The target was a bacterial protein of the MoaD/ThiS family, a group of small sulfur carriers.

Target sequence: MQEEQNITVFVKLYAILAKYAGVPIMHQPLRLEIPAGTRLLQLFERLGIPDDEVKTAFVNSTMQPPEYVLREGDHVGIFPPVGGGATEHSVCGII

The binder was a 119-residue nanobody, numbered here sequentially rather than by an antibody scheme.

Starting sequence: QVQLAETGGGLVQPGGARTLSCAASESITNLNTMGWYRQAPGKPRELVAEINIDGKTFYGDSLKGRFTISRDNAANTVNLQMNNLAPEDTALYYCNADRLRGYTLNNYWGQGTQVTVSS

Backbone model:
Amino acid sequence: MQEEQNITVFVKLYAILAKYAGVPIMHQPLRLEIPAGTRLLQLFERLGIPDDEVKTAFVNSTMQPPEYVLREGDHVGIFPPVGGGATEHSVCGII
Amino acid sequence: QVQLAETGGGLVQPGGARTLSCAASESITNLNTMGWYRQAPGKPRELVAEINIDGKTFYGDSLKGRFTISRDNAANTVNLQMNNLAPEDTALYYCNADRLRGYTLNNYWGQGTQVTVSS
Repeated sequence: MQEEQNITVFVKLYAILAKYAGVPIMHQPLRLEIPAGTRLLQLFERLGIPDDEVKTAFVNSTMQPPEYVLREGDHVGIFPPVGGGATEHSVCGII
Repeated sequence: QVQLAETGGGLVQPGGARTLSCAASESITNLNTMGWYRQAPGKPRELVAEINIDGKTFYGDSLKGRFTISRDNAANTVNLQMNNLAPEDTALYYCNADRLRGYTLNNYWGQGTQVTVSS
């Protein structure tokens, strides 16, 4: 089994970022199997999200920098910049 | 299930070059991110390079400039060009790929190919 080589994380893309999920928004969070040691920055790249479209990422309700190393079972919320549309009106306050 | 097969490993003299290739059991145009990782004995597996479906690349911190990843859709391979190899590059090199199906992204590993740089 290759479990030590991979981790599983759960990712929710907020507001306009939902388009990068590749599925209808109602089917988030996405369950992602990724290599152990993957950083948040790499996660954004794997999802095809440009760096300037990510304002904030929360991991288990704690804001984390792009250098954060993801861990098994992490719940990740990714938010666009304020003023990029629905962020001020659509975010549930996890910022 | 996606199967990945690495080729191109072997013994290399310091300063030498080598190209690793990774073939996939399905079209690589159906895969999201493909890449190469390496693991030296007693060390954790580390990113060498990855390339996403639109061709953007990302390299491990210490490897940029010596190694180049590319996709060859016609050959159905992802290739790692390694230049100016040093003993510190001795490791088992693994191909990695992910595939999105429905609401799940799955990640697959090859068996690895050994690159040994002997002084």

The site on the target combined a strand (L30 to P35), a helical face (L41, Q42, E45 and R46) and nearby loops. The nanobody's CDR3 ran along the strand, while CDR1 and CDR2 met the helix. All structures and effects on binding were computed, and none was measured. Each candidate was compared with its parent, the best design up to that point.

## Candidate 1

N52Q lengthened a CDR2 residue that grazed target E45. Y103F removed the hydroxyl from a CDR3 tyrosine that packed on target V23 and H27, hydrogen-bonded to H27 and paired its backbone with R31. The candidate underperformed in silico and had no reliable pose. Loss of the hydroxyl's bonding may have contributed, but neither change was tested alone.

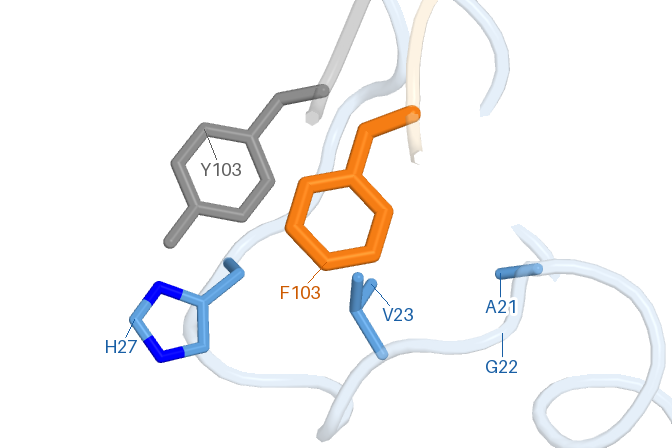
Y103F is shown near target V23 and H27, with the old side chain gray, the new one orange and target residues blue. The close-ups each come from a single predicted structure, whose polar contacts are dashed; the description keeps to bonds found in a majority of the models.

## Candidate 2

T104I, L105A and N106E altered consecutive CDR3 residues. L105 had packed on target L32 and formed backbone hydrogen bonds with R31 and E33, while its neighbors only brushed that strand. Together, the changes were predicted to be harmful. No dependable pose emerged, although lost packing on L32 and repulsion from E33 were plausible causes.

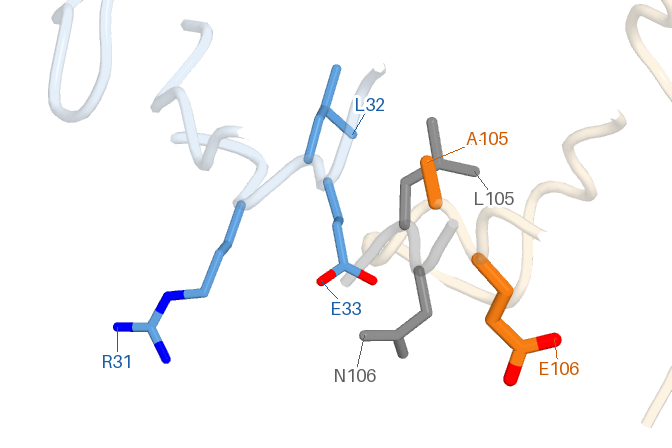
L105A and N106E are shown beside target R31, L32 and E33.

## Candidate 3

G102L and Y103W enlarged CDR3 residues facing target V23, which the glycine had scarcely touched. N107A trimmed a residue that contacted target N6 and E33 to P35. Affinity was expected to fall. The pose was uncertain, so crowding at the loop could not be distinguished from lost strand contacts.

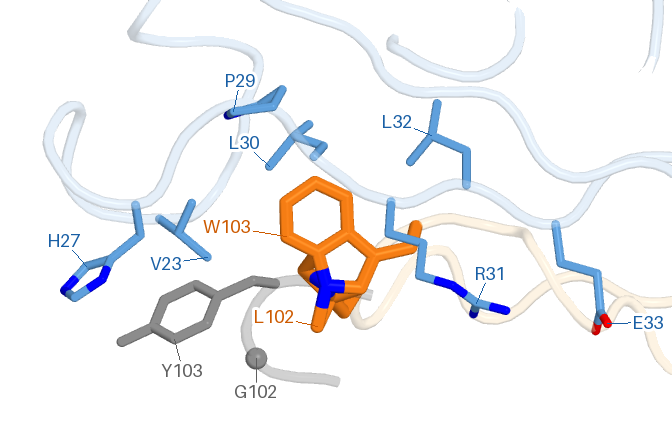
Y103W and G102L, overlaid on the parent's pose, are shown near target V23, H27 and R31.

## Candidate 4

In CDR3, R99Y replaced a residue without steady target contact, and L105M replaced the leucine resting on target L32. This pair underperformed the parent in silico. It could not be placed reliably, and the contacts offered no explanation.

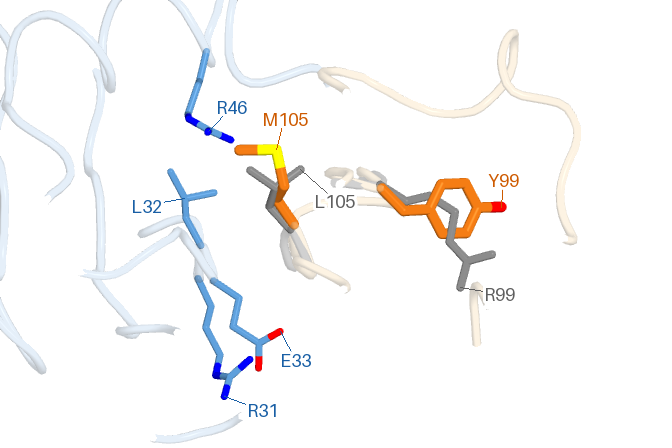
L105M and R99Y are shown with target R31, L32, E33 and R46.

## Candidate 5

F58S removed a CDR2 ring from target L41 and Q42, N96W enlarged a CDR3 residue lying lightly against target P35 and R46, and Y103F again removed the hydroxyl near target H27. The combination was predicted to be harmful and gave no trustworthy pose. Both reduced helix packing and added bulk near R46 could have contributed.

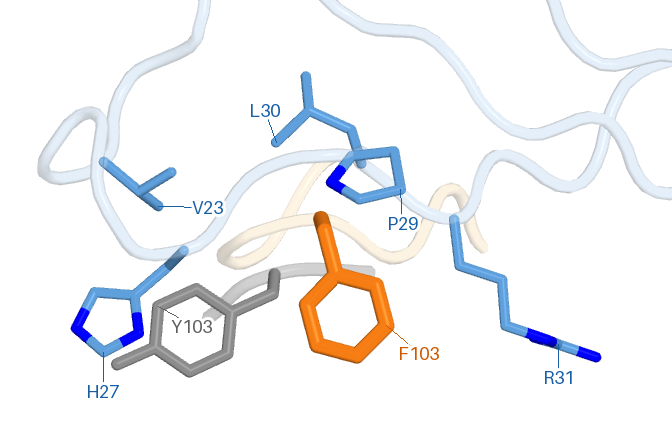
Y103F, overlaid on the parent's pose, is shown near target V23 and H27.

## Candidate 6

N32R lengthened a CDR1 residue with no steady target contact, and L100P replaced a CDR3 leucine that grazed target A21. The candidate outperformed the starting design in silico and became the parent. Binder R32 hydrogen-bonded to the backbone of target R46, P100 made no lasting contact, and Y103 lost its backbone bond to target R31. Arginine's reach may have supplied the gain, though an effect of proline on loop shape was also possible.

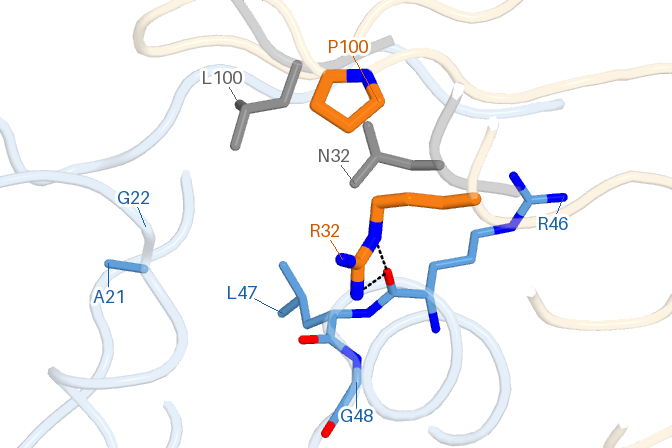
N32R and L100P are shown with target A21, R46 and L47.

## Candidate 7

Y103L replaced the ring on target V23 and H27, and L105K introduced a charge at the residue packed on target L32. A large reduction in affinity was expected. No reliable pose was found, but lysine was probably a poor partner for the nonpolar L32.

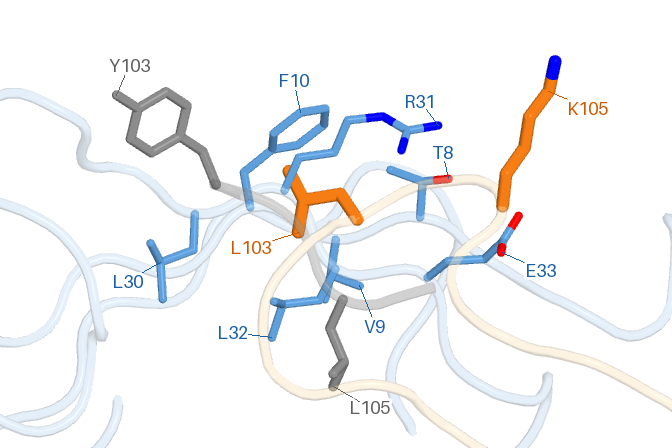
Y103L and L105K, overlaid on the parent's pose, are shown along target L30 to E33.

## Candidate 8

N96D placed an acid at the light contact with target P35 and R46, while Y103V shortened the side chain on target V23 and H27. The pair was predicted to be very harmful, leaving the pose unresolved. Valine may have lacked reach, and the aspartate may have been unwelcome because binder E50 and D98 already paired with R46.

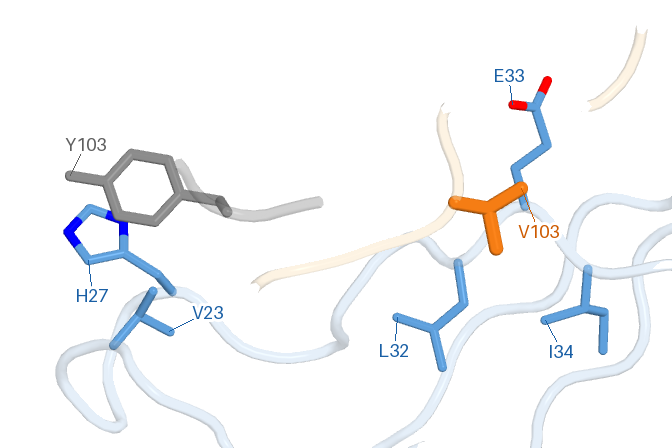
Y103V, overlaid on the parent's pose, is shown with target V23, H27 and L32.

## Candidate 9

N52R and K56Y altered CDR2 beside target E45, which N52 grazed and K56 engaged through packing and a salt bridge. Y103F accompanied them at the contact with target V23 and H27. In silico, the candidate underperformed by a wide margin. It lacked a credible pose; tyrosine could not have kept the salt bridge, and the new arginine apparently did not compensate.

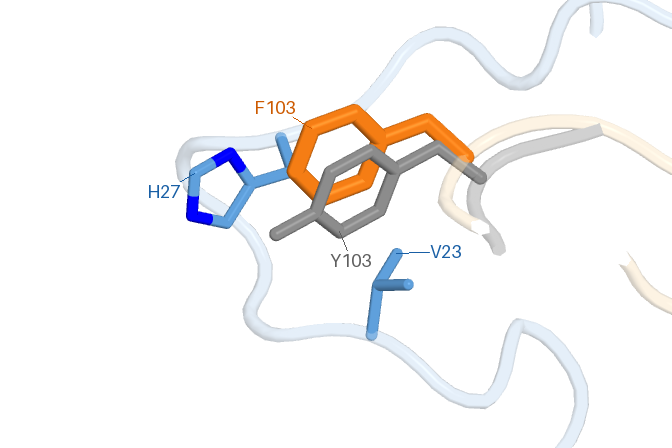
Y103F is shown beside target V23 and H27.

## Candidate 10

Y103E replaced the ring on target V23 and H27 with an acid, and T104Q replaced a residue packed on target R31. These changes were expected to reduce affinity. Binder E103 retained only V23, Q104 lost steady contact, and L105 lost its backbone bonds to the target strand. Binder R32 also lost its bond to target R46. CDR2 gained hydrogen bonds to target Q42 and E45, but these seemingly did not offset the loosened strand pairing.

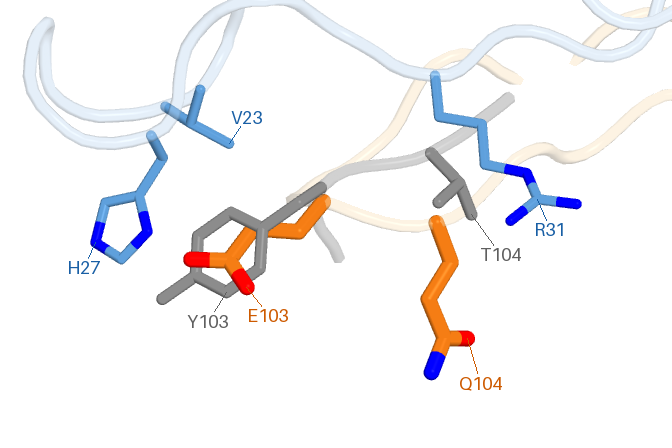
Y103E and T104Q are shown with target V23, H27 and R31.

## Candidate 11

Y103I, L105R and N107K replaced the CDR3 residues lying on target V23 and H27, on L32, and on N6, E33 and P35, respectively. The set was predicted to be strongly harmful, and no pose was dependable. The added positive charges may have suited neither nonpolar L32 nor the nearby target arginines.

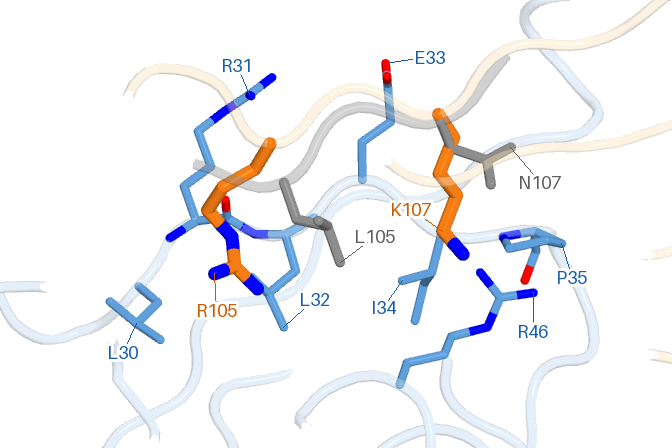
N107K and L105R, overlaid on the parent's pose, are shown near target L32, E33, P35 and R46.

## Candidate 12

N96I alone changed the asparagine that lightly touched target P35 and R46. Affinity was expected to drop sharply, and the binder could not be placed with confidence. Although the original contact was slight, this position may have needed a small, neutral, polar side chain beside R46.

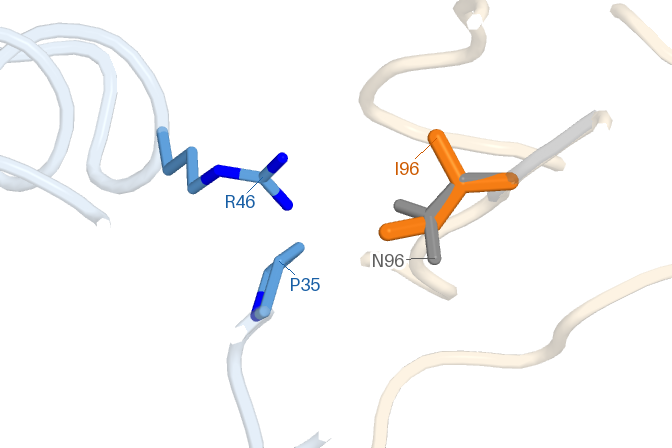
N96I, overlaid on the parent's pose, is shown beside target P35 and R46.

## Candidate 13

L105M, this time alone, replaced the leucine that packed on target L32 and paired its backbone with R31 and E33. The change was predicted to be helpful and was carried forward. Methionine kept those contacts, and binder Y103 regained its backbone bond to target R31, although binder R32 lost its bond to target R46. A flexible nonpolar side chain may have let the strands settle together. Candidate 4's loss therefore probably reflected R99Y or its different parent.

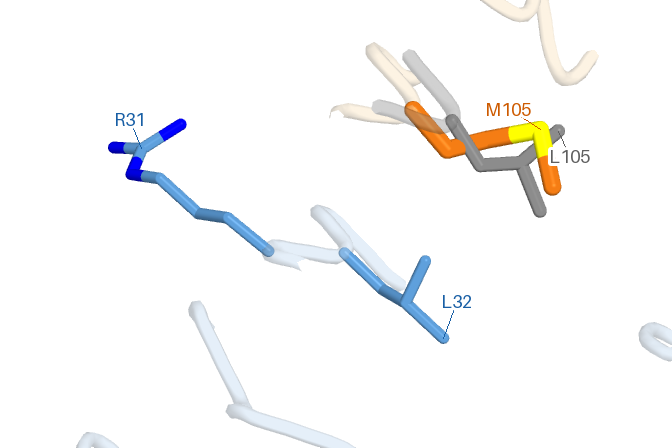
L105M is shown beside target R31 and L32.

## Candidate 14

D98G removed a CDR3 salt bridge to target R46, and P100L restored leucine at a position without steady contact. The candidate far outperformed its parent in silico and replaced it. G98 only grazed R46, and L100 only brushed target L32. Binder E50 now packed on R46, R32 packed on target L47, and Y37 hydrogen-bonded to target Q42. Contacts from binder Y103 to target H27 and from N106 to E33 disappeared. A more flexible CDR3 may have allowed a better fit to the helix, but neither change was isolated.

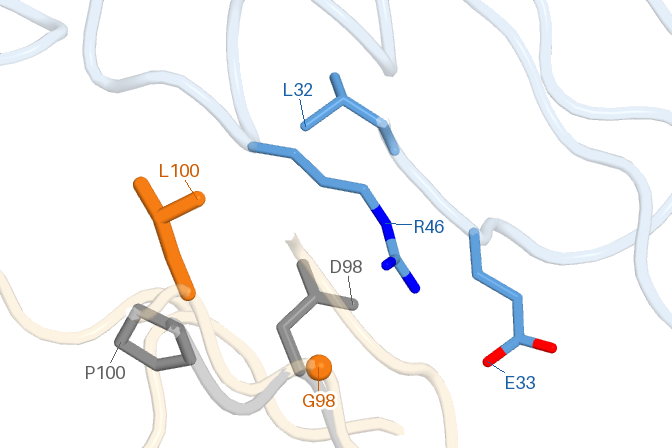
D98G and P100L are shown with target L32, E33 and R46.

## Candidate 15

R101T shortened a CDR3 residue that had no persistent target contact. It was predicted to be harmless but offered no advantage, so the parent was retained. Threonine also made no steady contact, consistent with a position outside the interface.

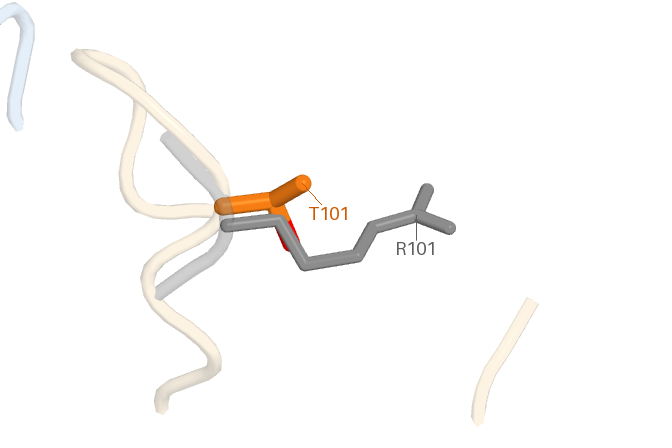
R101T is shown with no target residue close enough to draw.

## Candidate 16

D54S changed a CDR2 residue without steady contact, F58I replaced the ring on target L41, Q42 and E45, and N106R lengthened a residue that grazed target E33. The changes were expected to enhance affinity, and all were kept. I58 preserved the packing, S54 made no lasting contact, and R106 still only grazed E33. Binder N52 gained a hydrogen bond to target E45 and M105 packed on target R46, while binder R32 lost its packing on L47 and E50 its bond to Q42. A more positive charge may have suited the target's acidic residues, though no single change could be credited.

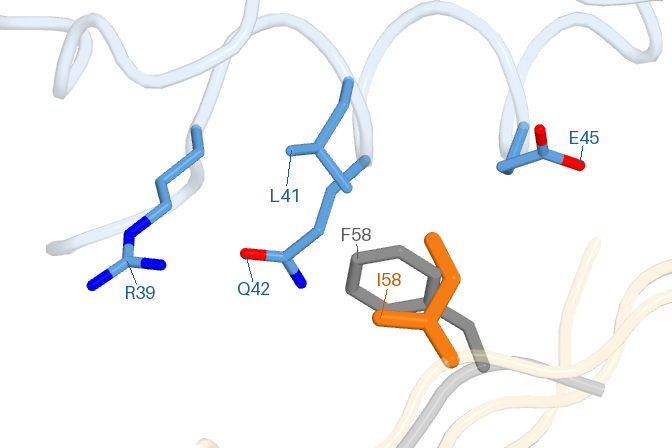
F58I is shown with target L41, Q42 and E45.

## Candidate 17

N96T replaced an asparagine that by now hydrogen-bonded to target R46. The candidate performed about as well as the parent in silico and was not adopted. T96 only brushed target P35 and R46. Binder T33 shifted its bond from R46 to target E45, N52 and K56 lost contacts with E45, and E50 bonded to target Q42 while nearing the like-charged E45. These exchanges may have canceled out, with small, polar threonine tolerated where isoleucine, in an earlier parent, was not.

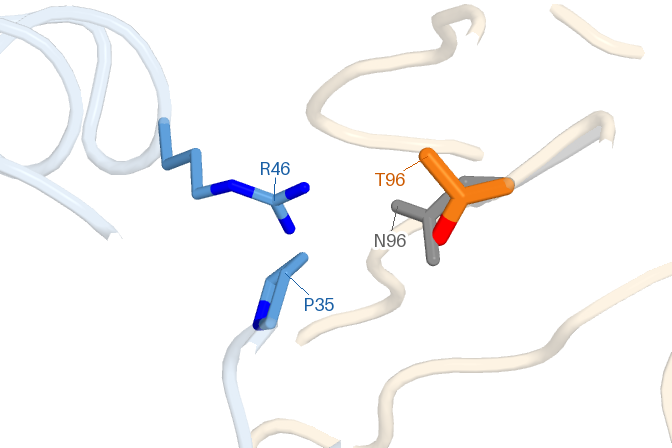
N96T is shown beside target P35 and R46.

## Candidate 18

L100Y enlarged a residue now packed on target A21, and T104R replaced one that grazed target R31. A large loss of affinity was expected, and the parent stood. Y100 hydrogen-bonded to the A21 backbone, but R104 lay against the like-charged R31. Binder R32, T33 and Y103 lost contacts with target Y20, R46 and Q28, respectively, although E50 gained a bond to Q42. Repulsion, added bulk or both probably disturbed the fit.

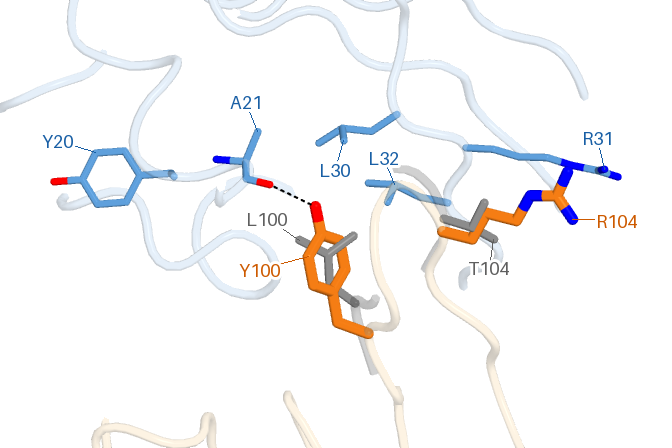
L100Y and T104R are shown with target Y20, A21 and R31.

## Final design and target preferences

Candidate 16 was the best design overall. It carried N32R, D54S, F58I, D98G, L105M and N106R, had a confidently modeled interface and far outperformed the starting design in silico.

Final sequence: QVQLAETGGGLVQPGGARTLSCAASESITNLRTMGWYRQAPGKPRELVAEINISGKTIYGDSLKGRFTISRDNAANTVNLQMNNLAPEDTALYYCNAGRLRGYTMRNYWGQGTQVTVSS

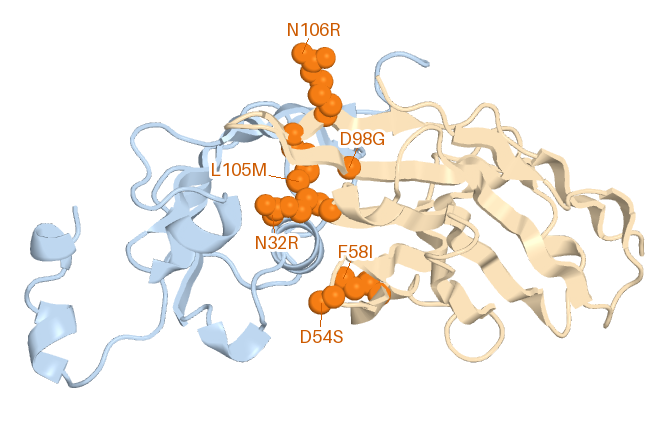
The final complex is shown with the target pale blue, the binder pale orange and the changed side chains as orange spheres.

Along the target strand, the predictions favored intact backbone pairing from binder Y103, M105 and N107. Position 105 suited a flexible nonpolar side chain against target L32. Every candidate that replaced Y103 or N107 fared worse, although always with other changes present.

On the helix, the favored design surrounded target R46 with binder E50 and the small polar residues T33 and N96; the salt bridge from D98 was dispensable. Binder N52 and K56 engaged target E45, nonpolar I58 covered L41 and Q42, and R32 reached the backbone of Y20 and L47. Framework residues Y37, R45, D61 and W109 completed the interface unchanged.

The predictions argued most directly against isoleucine at binder position 96. Combined changes also cautioned against bulk or negative charge there, alanine or positive charge at 105, removal of K56, and arginine at 104 facing target R31.